Researcher: A phenylalanine with aspartates on either side marks this site on the NYN domain-containing protein from a Chloroflexota bacterium.

The target is: MASSSHCGSSRRCVPRSSTRSFSSPLWPTSTRRWCPSACSTCGSSSRVERLIVDGYNVIHAWPSLKRLLSEASLEAARDKLVERVGVLGMISGESVTVVFDAHHSNAMANSEETVEGVRVVFTRRGHSADHAIERIAYAASNSGDIITVATSDRFQRDLVRGMGGAVISALELERRVTEAESEMTRRVKRYQ

The starting minibinder, 93 residues long, is: SLFRALRRARSSRSFRRAIRRILRFIRRLMRRRRYSRSVRRRFRFFRRMFRQLRRRARRAARSGNRDYLRFILFLFRFLLYRLRRYLRRIRRQ

The two are predicted to dock like this:
Amino acid sequence: MASSSHCGSSRRCVPRSSTRSFSSPLWPTSTRRWCPSACSTCGSSSRVERLIVDGYNVIHAWPSLKRLLSEASLEAARDKLVERVGVLGMISGESVTVVFDAHHSNAMANSEETVEGVRVVFTRRGHSADHAIERIAYAASNSGDIITVATSDRFQRDLVRGMGGAVISALELERRVTEAESEMTRRVKRYQ
Amino acid sequence: SLFRALRRARSSRSFRRAIRRILRFIRRLMRRRRYSRSVRRRFRFFRRMFRQLRRRARRAARSGNRDYLRFILFLFRFLLYRLRRYLRRIRRQ
């Protein structure tokens, strides 16, 4: 019935604002449910499933993207990656973020845009994708989200698994994307 | 006190020293006692993480990436806390 009835009314919950927890309360893998009722999103989408992708790692791992990089351009390879993982996001319901290093940028700040429902992050000059991926994964885990990171980096694997998240390889990501594309095709055929 | 001293590492040099100390501590601990396979696997995990943090801190320092270095130091302190709690738990066995 009423979607908000599960939230209960006025609970004295954290965060009450200020007395904010220390920044490293523990490596929480479960929600820091500071207030299940005060957070009207507690019921439906309080646990977002997130996929975080090391963009250039994947471009160099997928033969089709590696070819596109060498035969066309870096931008073409990036656009294609974002397009393909966007289909996966639509099918799986995961919130997808792809992170790229600033190869040719003098940017003084990270930039971020949404492309086809995919969050695309370009790091600022002098900052690696590793830092951004690790920070984004930590923040998502601390918020109680369910995270998967597509990376071949051993440290990121250990970090993410230590937070209770999952890690997949670039090749496993490719398999999932391919399966999602097939499923999308099937859904389109059903509605015709 | 060891853990308190290690938590104060602030520079890349002091951080590398702190890493060396904690790795030596874990190595000595593993030699002195006979632990189960799962406990030894957990110690190897901690050692691997500390080594990887050292590598990342060195990279961050060379590139002048102070925000990343700060994040690495935060992760180091968190990992020390987790190790301390783990050690307390296995001592009560």
């Amino acid at each position: 019935m009423a979607s908000s009835s599960h939230c209960g009314s006025s609970r004295r919950c954290v965060p009450r604002s200020s007395t904010r927890s220390f920044s490293s309360p523990l490596w929480p893998t479960s929600t820091r449910r500071w207030c299940p009722s005060a957070c009207s999103t507690c019921g439906s989408s309080s646990r977002v499933e997130r996929l975080i992708v090391d963009g250039y790692n994947v471009i160099h791992a997928w033969p089709s993207l590696k070819r596109l990089l060498s035969e066309a351009s870096l931008e073409a390879a990036r656009d294609k990656l974002v397009e393909r993982v966007g289909v996966l996001g639509m099918i799986s319901g995961e919130s997808v973020t792809v992170v790229f290093d600033a190869h040719h940028s003098n940017a003084m700040a990270n930039s971020e845009e949404t492309v086809e429902g995919v969050r695309v992050v370009f790091t600022r000059r002098g900052h690696s994708a590793d830092h951004a991926i690790e920070r984004i994964a930590y923040a998502a885990s601390n918020s109680g989200d369910i995270i998967t990171v597509a990376t071949s980096d051993r440290f990121q694997r250990d970090l993410v698994r230590g937070m209770g998240g999952a890690v997949i390889s670039a090749l496993e990501l490719e398999r999932r994307v391919t399966e999602a594309e097939s499923e999308m095709t099937r859904r389109v055929k059903r509605y015709q | 006190s060891l853990f308190r001293a290690l938590r104060r590492a602030r520079s890349s040099r002091s951080f590398r020293r702190a890493i060396r100390r904690i790795l030596r501590f874990i190595r000595r601990l593993m030699r002195r006692r006979r632990y189960s396979r799962s406990v030894r696997r957990r110690f190897r995990f901690f050692r691997r993480m500390f080594r990887q943090l050292r590598r990342r801190a060195r990279r961050a320092a060379r590139s002048g990436n102070r925000d990343y270095l700060r994040f690495i130091l935060f992760l180091f302190r968190f990992l020390l806390y987790r190790l301390r709690r783990y050690l307390r738990r296995i001592r009560r066995q």

Modeller: Every structure and outcome here is computed, not measured. Each mutant is compared with the parent, the best design so far.

Researcher: Does R56A make the binder stick better?

Modeller: No, predicted binding is far worse. Arg56, on binder helix 3, forms salt bridges with target Asp130, Glu134 and Asp153 and lies against Phe155. Alanine offers neither charge nor reach, which probably explains why no reliable pose emerges.

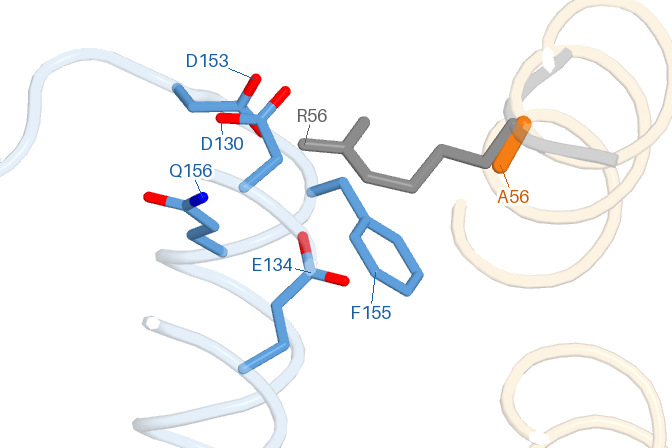
R56A overlaid on the parent's pose near target Asp130, Glu134, Asp153 and Phe155, with the old side chain gray, the new orange and target residues blue. Dashes in these pictures mark polar contacts in a single prediction; only those that persist from model to model count as bonds in the text.

Researcher: Would R48H+L53A hurt the grip?

Modeller: Yes, the predicted grip weakens sharply, and the pose is uncertain. On helix 3, the parent's Arg48 pairs with target Asp158 and its Leu53 covers target Phe155. Losing either could be responsible.

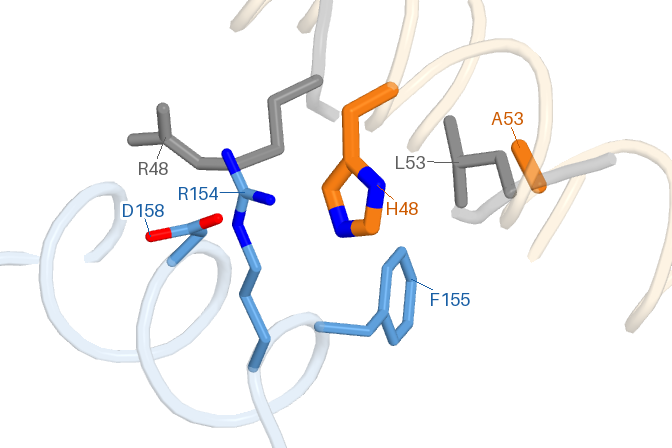
R48H+L53A near target Arg154, Phe155 and Asp158.

Researcher: Would L75Y tighten or loosen it?

Modeller: Loosen it, the prediction says. Leu75, on binder helix 4, nestles against target Trp27 and Leu159. Tyrosine may be too bulky or polar there, though no dependable pose shows which.

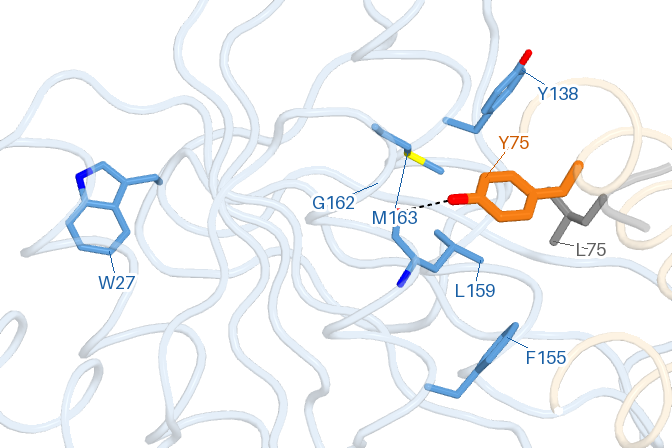
L75Y near target Trp27, Tyr138 and Leu159.

Researcher: Does F45K improve binding?

Modeller: No, modelled binding worsens. The ring on helix 3 rests against target Asp158, whereas lysine turns to target Leu26 and forms no salt bridge. Binder Phe71 also leaves target His131. Packing here seems more useful than an opposite charge.

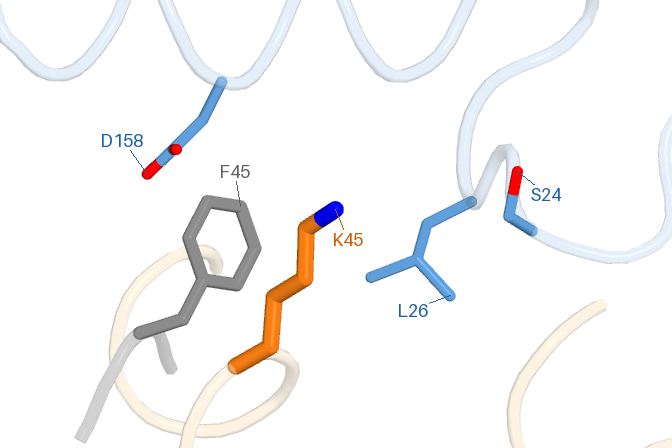
F45K near target Leu26 and Asp158.

Researcher: Would L53F weaken the hold?

Modeller: No, predicted binding holds steady. The ring keeps target Phe155 and adds Trp27. As the pose shifts, binder Asn65 gains a hydrogen bond to target His131 while binder Phe71 loses touch with it. The parent stays.

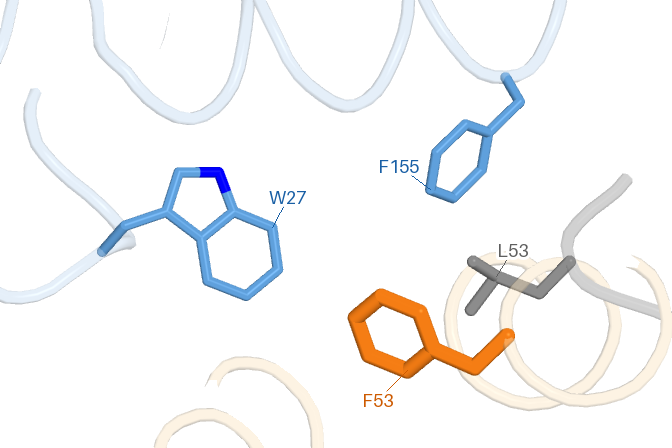
L53F beside target Trp27 and Phe155.

Researcher: Is N65D+Y68R tighter or looser?

Modeller: Much looser in the prediction, with no trustworthy pose. The binder's loop residue Asn65 hydrogen-bonds to target His127. Its Tyr68, on helix 4, lies against target His131 and Glu134 and hydrogen-bonds to the latter. The pair doesn't reveal which swap costs more.

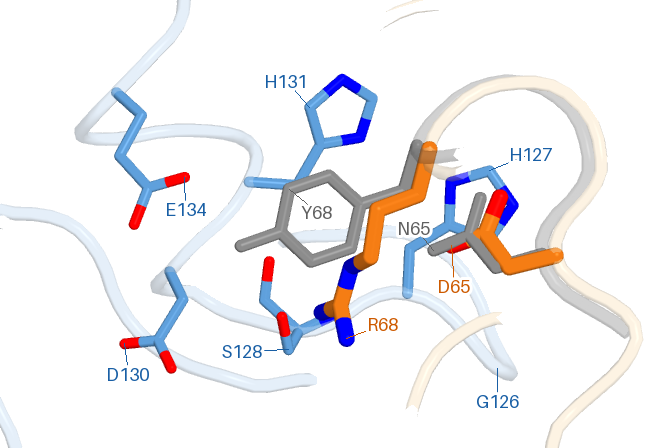
N65D+Y68R overlaid on the parent's pose near target His127, His131 and Glu134.

Researcher: Does Y68L alone help?

Modeller: No, predicted binding falls steeply, again without a settled pose. Leucine is hydrophobic, but lacks the flat ring and hydroxyl that apparently suit target His131 and Glu134.

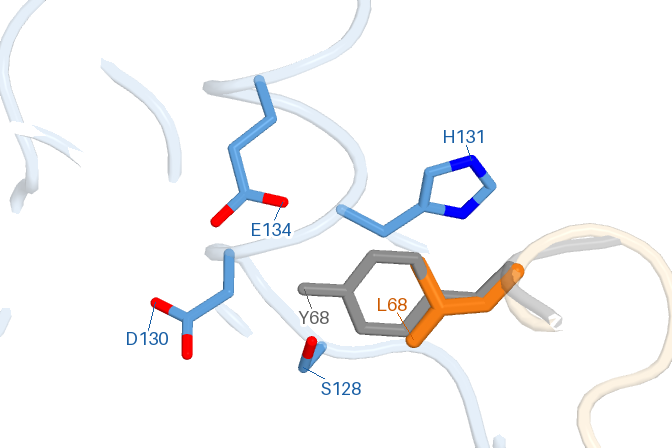
Y68L overlaid on the parent's pose near target His131 and Glu134.

Researcher: Would R82N hurt?

Modeller: No, it is predicted to improve binding. Arginine on helix 4 only grazes target Trp27 and Gly162, while asparagine settles against target Leu26, Trp27 and Pro28. The shorter, neutral side chain may fit that stretch better. This becomes the parent.

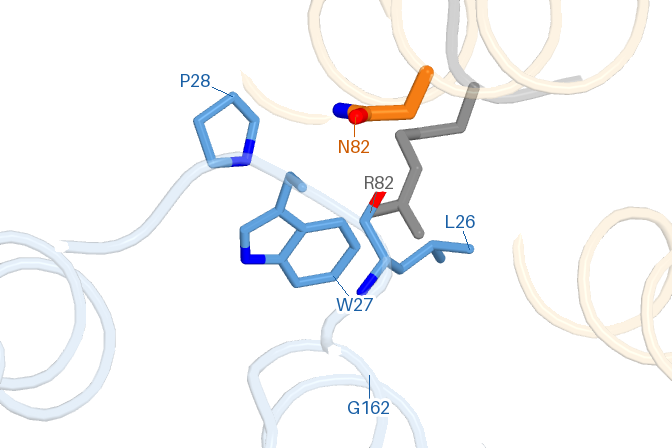
R82N near target Leu26, Trp27, Pro28 and Gly162.

Researcher: Does Y81F tighten or loosen the grip?

Modeller: Likely neither, going by the model. Neither ring makes lasting contact with the target from this spot on helix 4, so the hydroxyl seems dispensable. The parent stays.

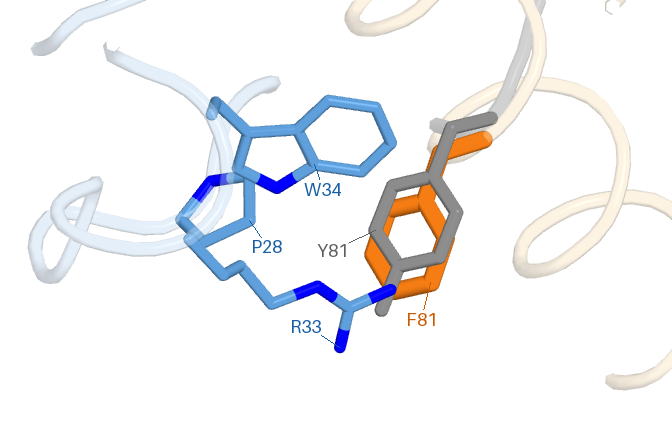
Y81F with target Pro28, Arg33 and Trp34.

Researcher: Does F74E make it stick better?

Modeller: Yes, predicted binding improves. Phenylalanine on helix 4 simply leans on target Tyr138. Glutamate keeps that contact and adds a hydrogen bond, plausibly the source of the gain. Binder Leu75 also reaches target Tyr138, though binder Tyr68 stops packing against target Glu134. The swap carries forward.

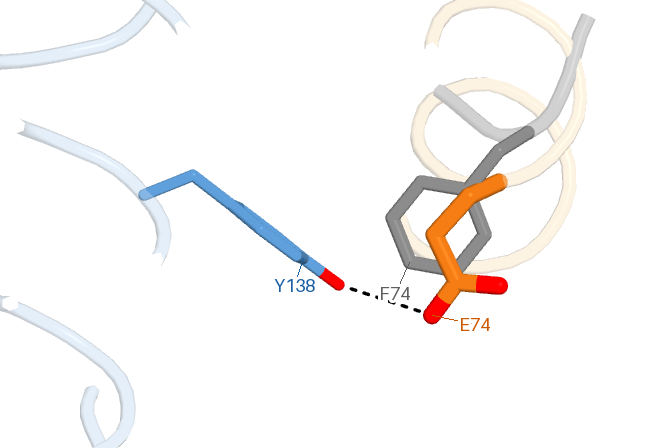
F74E beside target Tyr138.

Researcher: Would Q52L cost any grip?

Modeller: Yes, a great deal in the prediction. Glutamine and leucine both sit against target Phe155 from helix 3, so the contacts don't explain the loss.

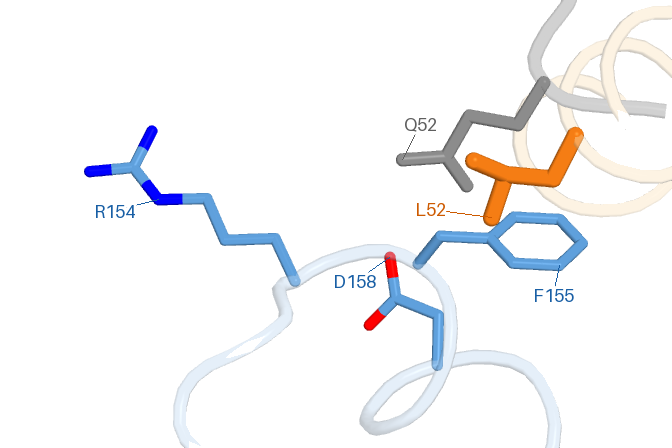
Q52L near target Arg154, Phe155 and Asp158.

Researcher: Would F46Y+L79F tighten or loosen things?

Modeller: Tighten them, as modelled. In the parent, both residues touch target Trp27. In the shifted pose, Tyr46 on helix 3 has no lasting partner, while Phe79 on helix 4 lies against target Leu159 and Gly162. Binder Phe45 gains target Gly162, and both it and binder Arg42 leave target Leu26. Glycine, having no side chain, may leave room for these rings, but neither swap can be credited alone. Both enter the parent.

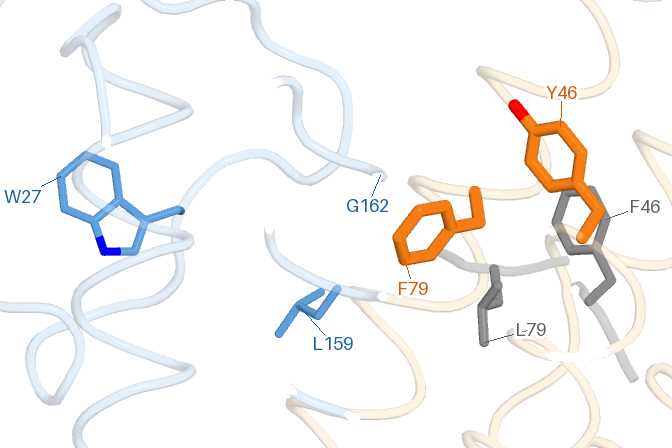
F46Y+L79F near target Trp27, Leu159 and Gly162.

Researcher: Does R7F+Y86F improve binding?

Modeller: No, predicted binding stays roughly where it is, although the pose moves. These positions, on binder helices 1 and 4, have no stable target contact before or after. The parent stays.

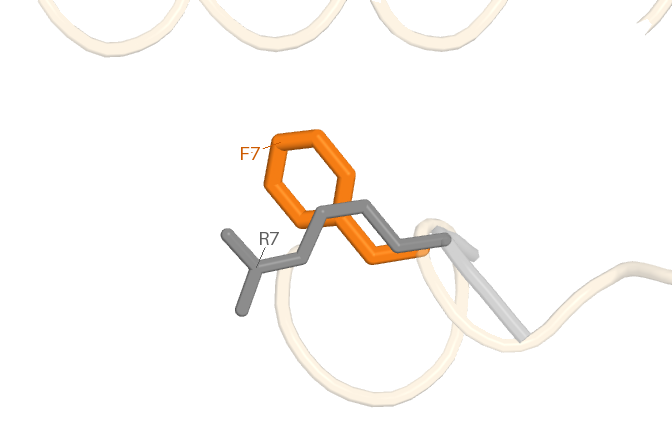
R7F with the old binder overlaid on the new pose, and no target residue close enough to draw.

Researcher: Would Q52L hurt this newer parent?

Modeller: Yes, predicted binding again drops sharply. Binder Gln52 now hydrogen-bonds to target Asp158 as well as touching Phe155. Leucine touches both in a shifted pose but cannot make that bond. A polar side chain seems preferred, though the bond can't be the whole reason, since the earlier parent lacks it.

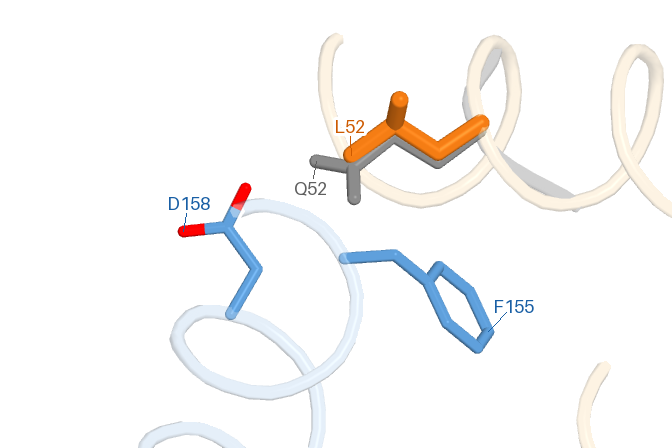
Q52L near target Phe155 and Asp158, with the old binder overlaid on the new pose.

Researcher: Is F45Q tighter or looser?

Modeller: Far looser, by prediction. The ring spans target Asp158 and Gly162, whereas glutamine finds no regular partner. Helix 3 rearranges its contacts: binder Met49 trades target Leu159 for Gly162, binder Leu53 trades target Phe155 for Leu159, and binder Gln52 gains target Leu159 but loses its hydrogen bond. Together with the lysine mutant, this suggests the ring helps seat the helix.

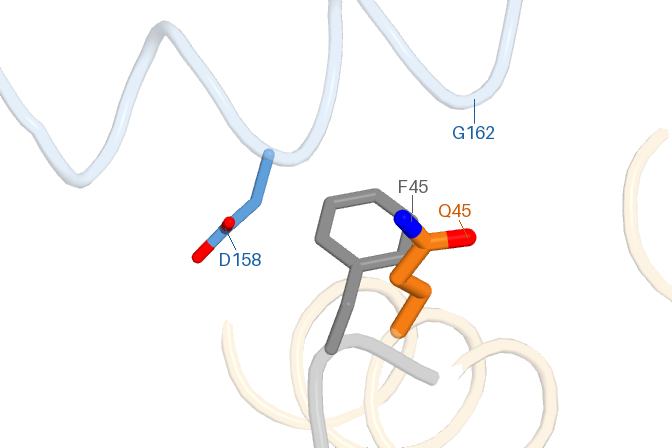
F45Q near target Asp158 and Gly162.

Researcher: Does R42V+Y86F make it stick better?

Modeller: No, modelled binding is about level. Neither old residue holds the target. With a change of pose, Val42 on helix 3 meets target Trp27 and Phe86 meets target Leu26, while binder Phe45 and Asn82 pick up target Trp27 and Pro28 respectively. These extra contacts bring no evident benefit, so the parent stays.

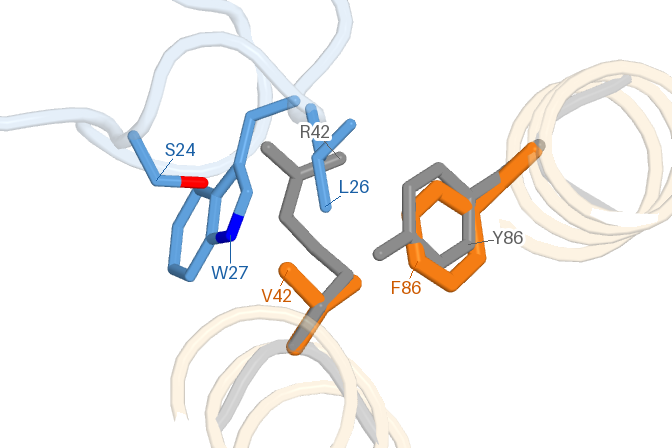
R42V+Y86F near target Leu26 and Trp27, with the old binder overlaid on the new pose.

Researcher: Would Y68H hurt the grip?

Modeller: Yes, predicted binding weakens. In a shifted pose, histidine touches and hydrogen-bonds to target His131, but gives up tyrosine's packing and hydrogen bond with target Glu134. Like leucine, it probably lacks the reach to serve both.

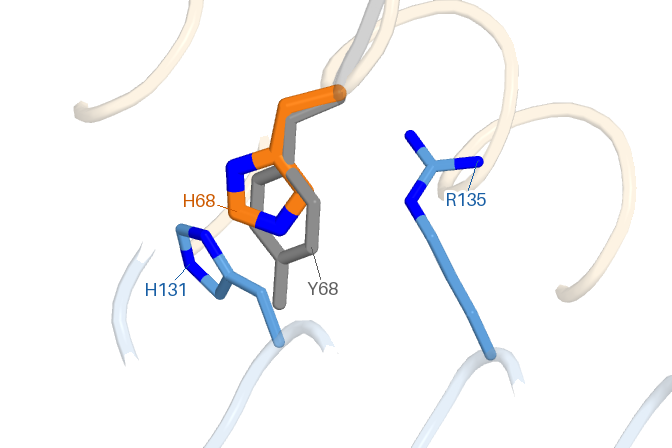
Y68H near target His131 and Arg135, with the old binder overlaid on the new pose.

Researcher: Which design comes out best?

Modeller: The one carrying F46Y+F74E+L79F+R82N. Its predicted binding is far better than the starting design's, and its interface is modelled with confidence.

Its sequence is: SLFRALRRARSSRSFRRAIRRILRFIRRLMRRRRYSRSVRRRFRFYRRMFRQLRRRARRAARSGNRDYLRFILELFRFFLYNLRRYLRRIRRQ

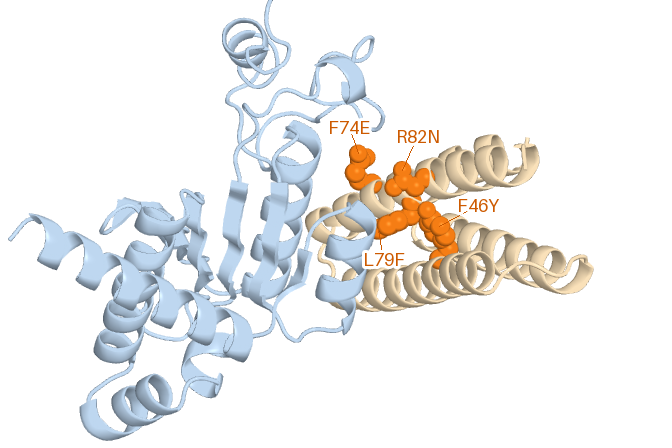
The final complex, with the target pale blue, the binder pale orange and side chains that differ from the start as orange spheres.

Researcher: What does this target want from a binder?

Modeller: On binder helix 3, the predictions favor Arg56 paired with target Asp153, polar Gln52 beside target Phe155 and Asp158, and Phe45 over target Asp158 and Gly162. Binder position 53 takes leucine or phenylalanine against target Phe155. Binder Arg48 and Met49 also meet target Asp158, though neither is tested alone.

On helix 4, they favor Tyr68 bridging target His131 and Glu134, Glu74 hydrogen-bonding to target Tyr138, and Leu75 against target Tyr138 and Leu159. The binder's Phe71, Phe78 and Phe79 extend the packing, with Phe79 supported only alongside Tyr46. Asparagine is preferred to arginine at binder position 82, although its contacts don't persist in the final pose.

The predictions argue against trimming binder Arg56, replacing Tyr68 or Phe45, or putting leucine at 52 or tyrosine at 75. They offer little reward for adding hydrophobic contacts around target Leu26 and Trp27.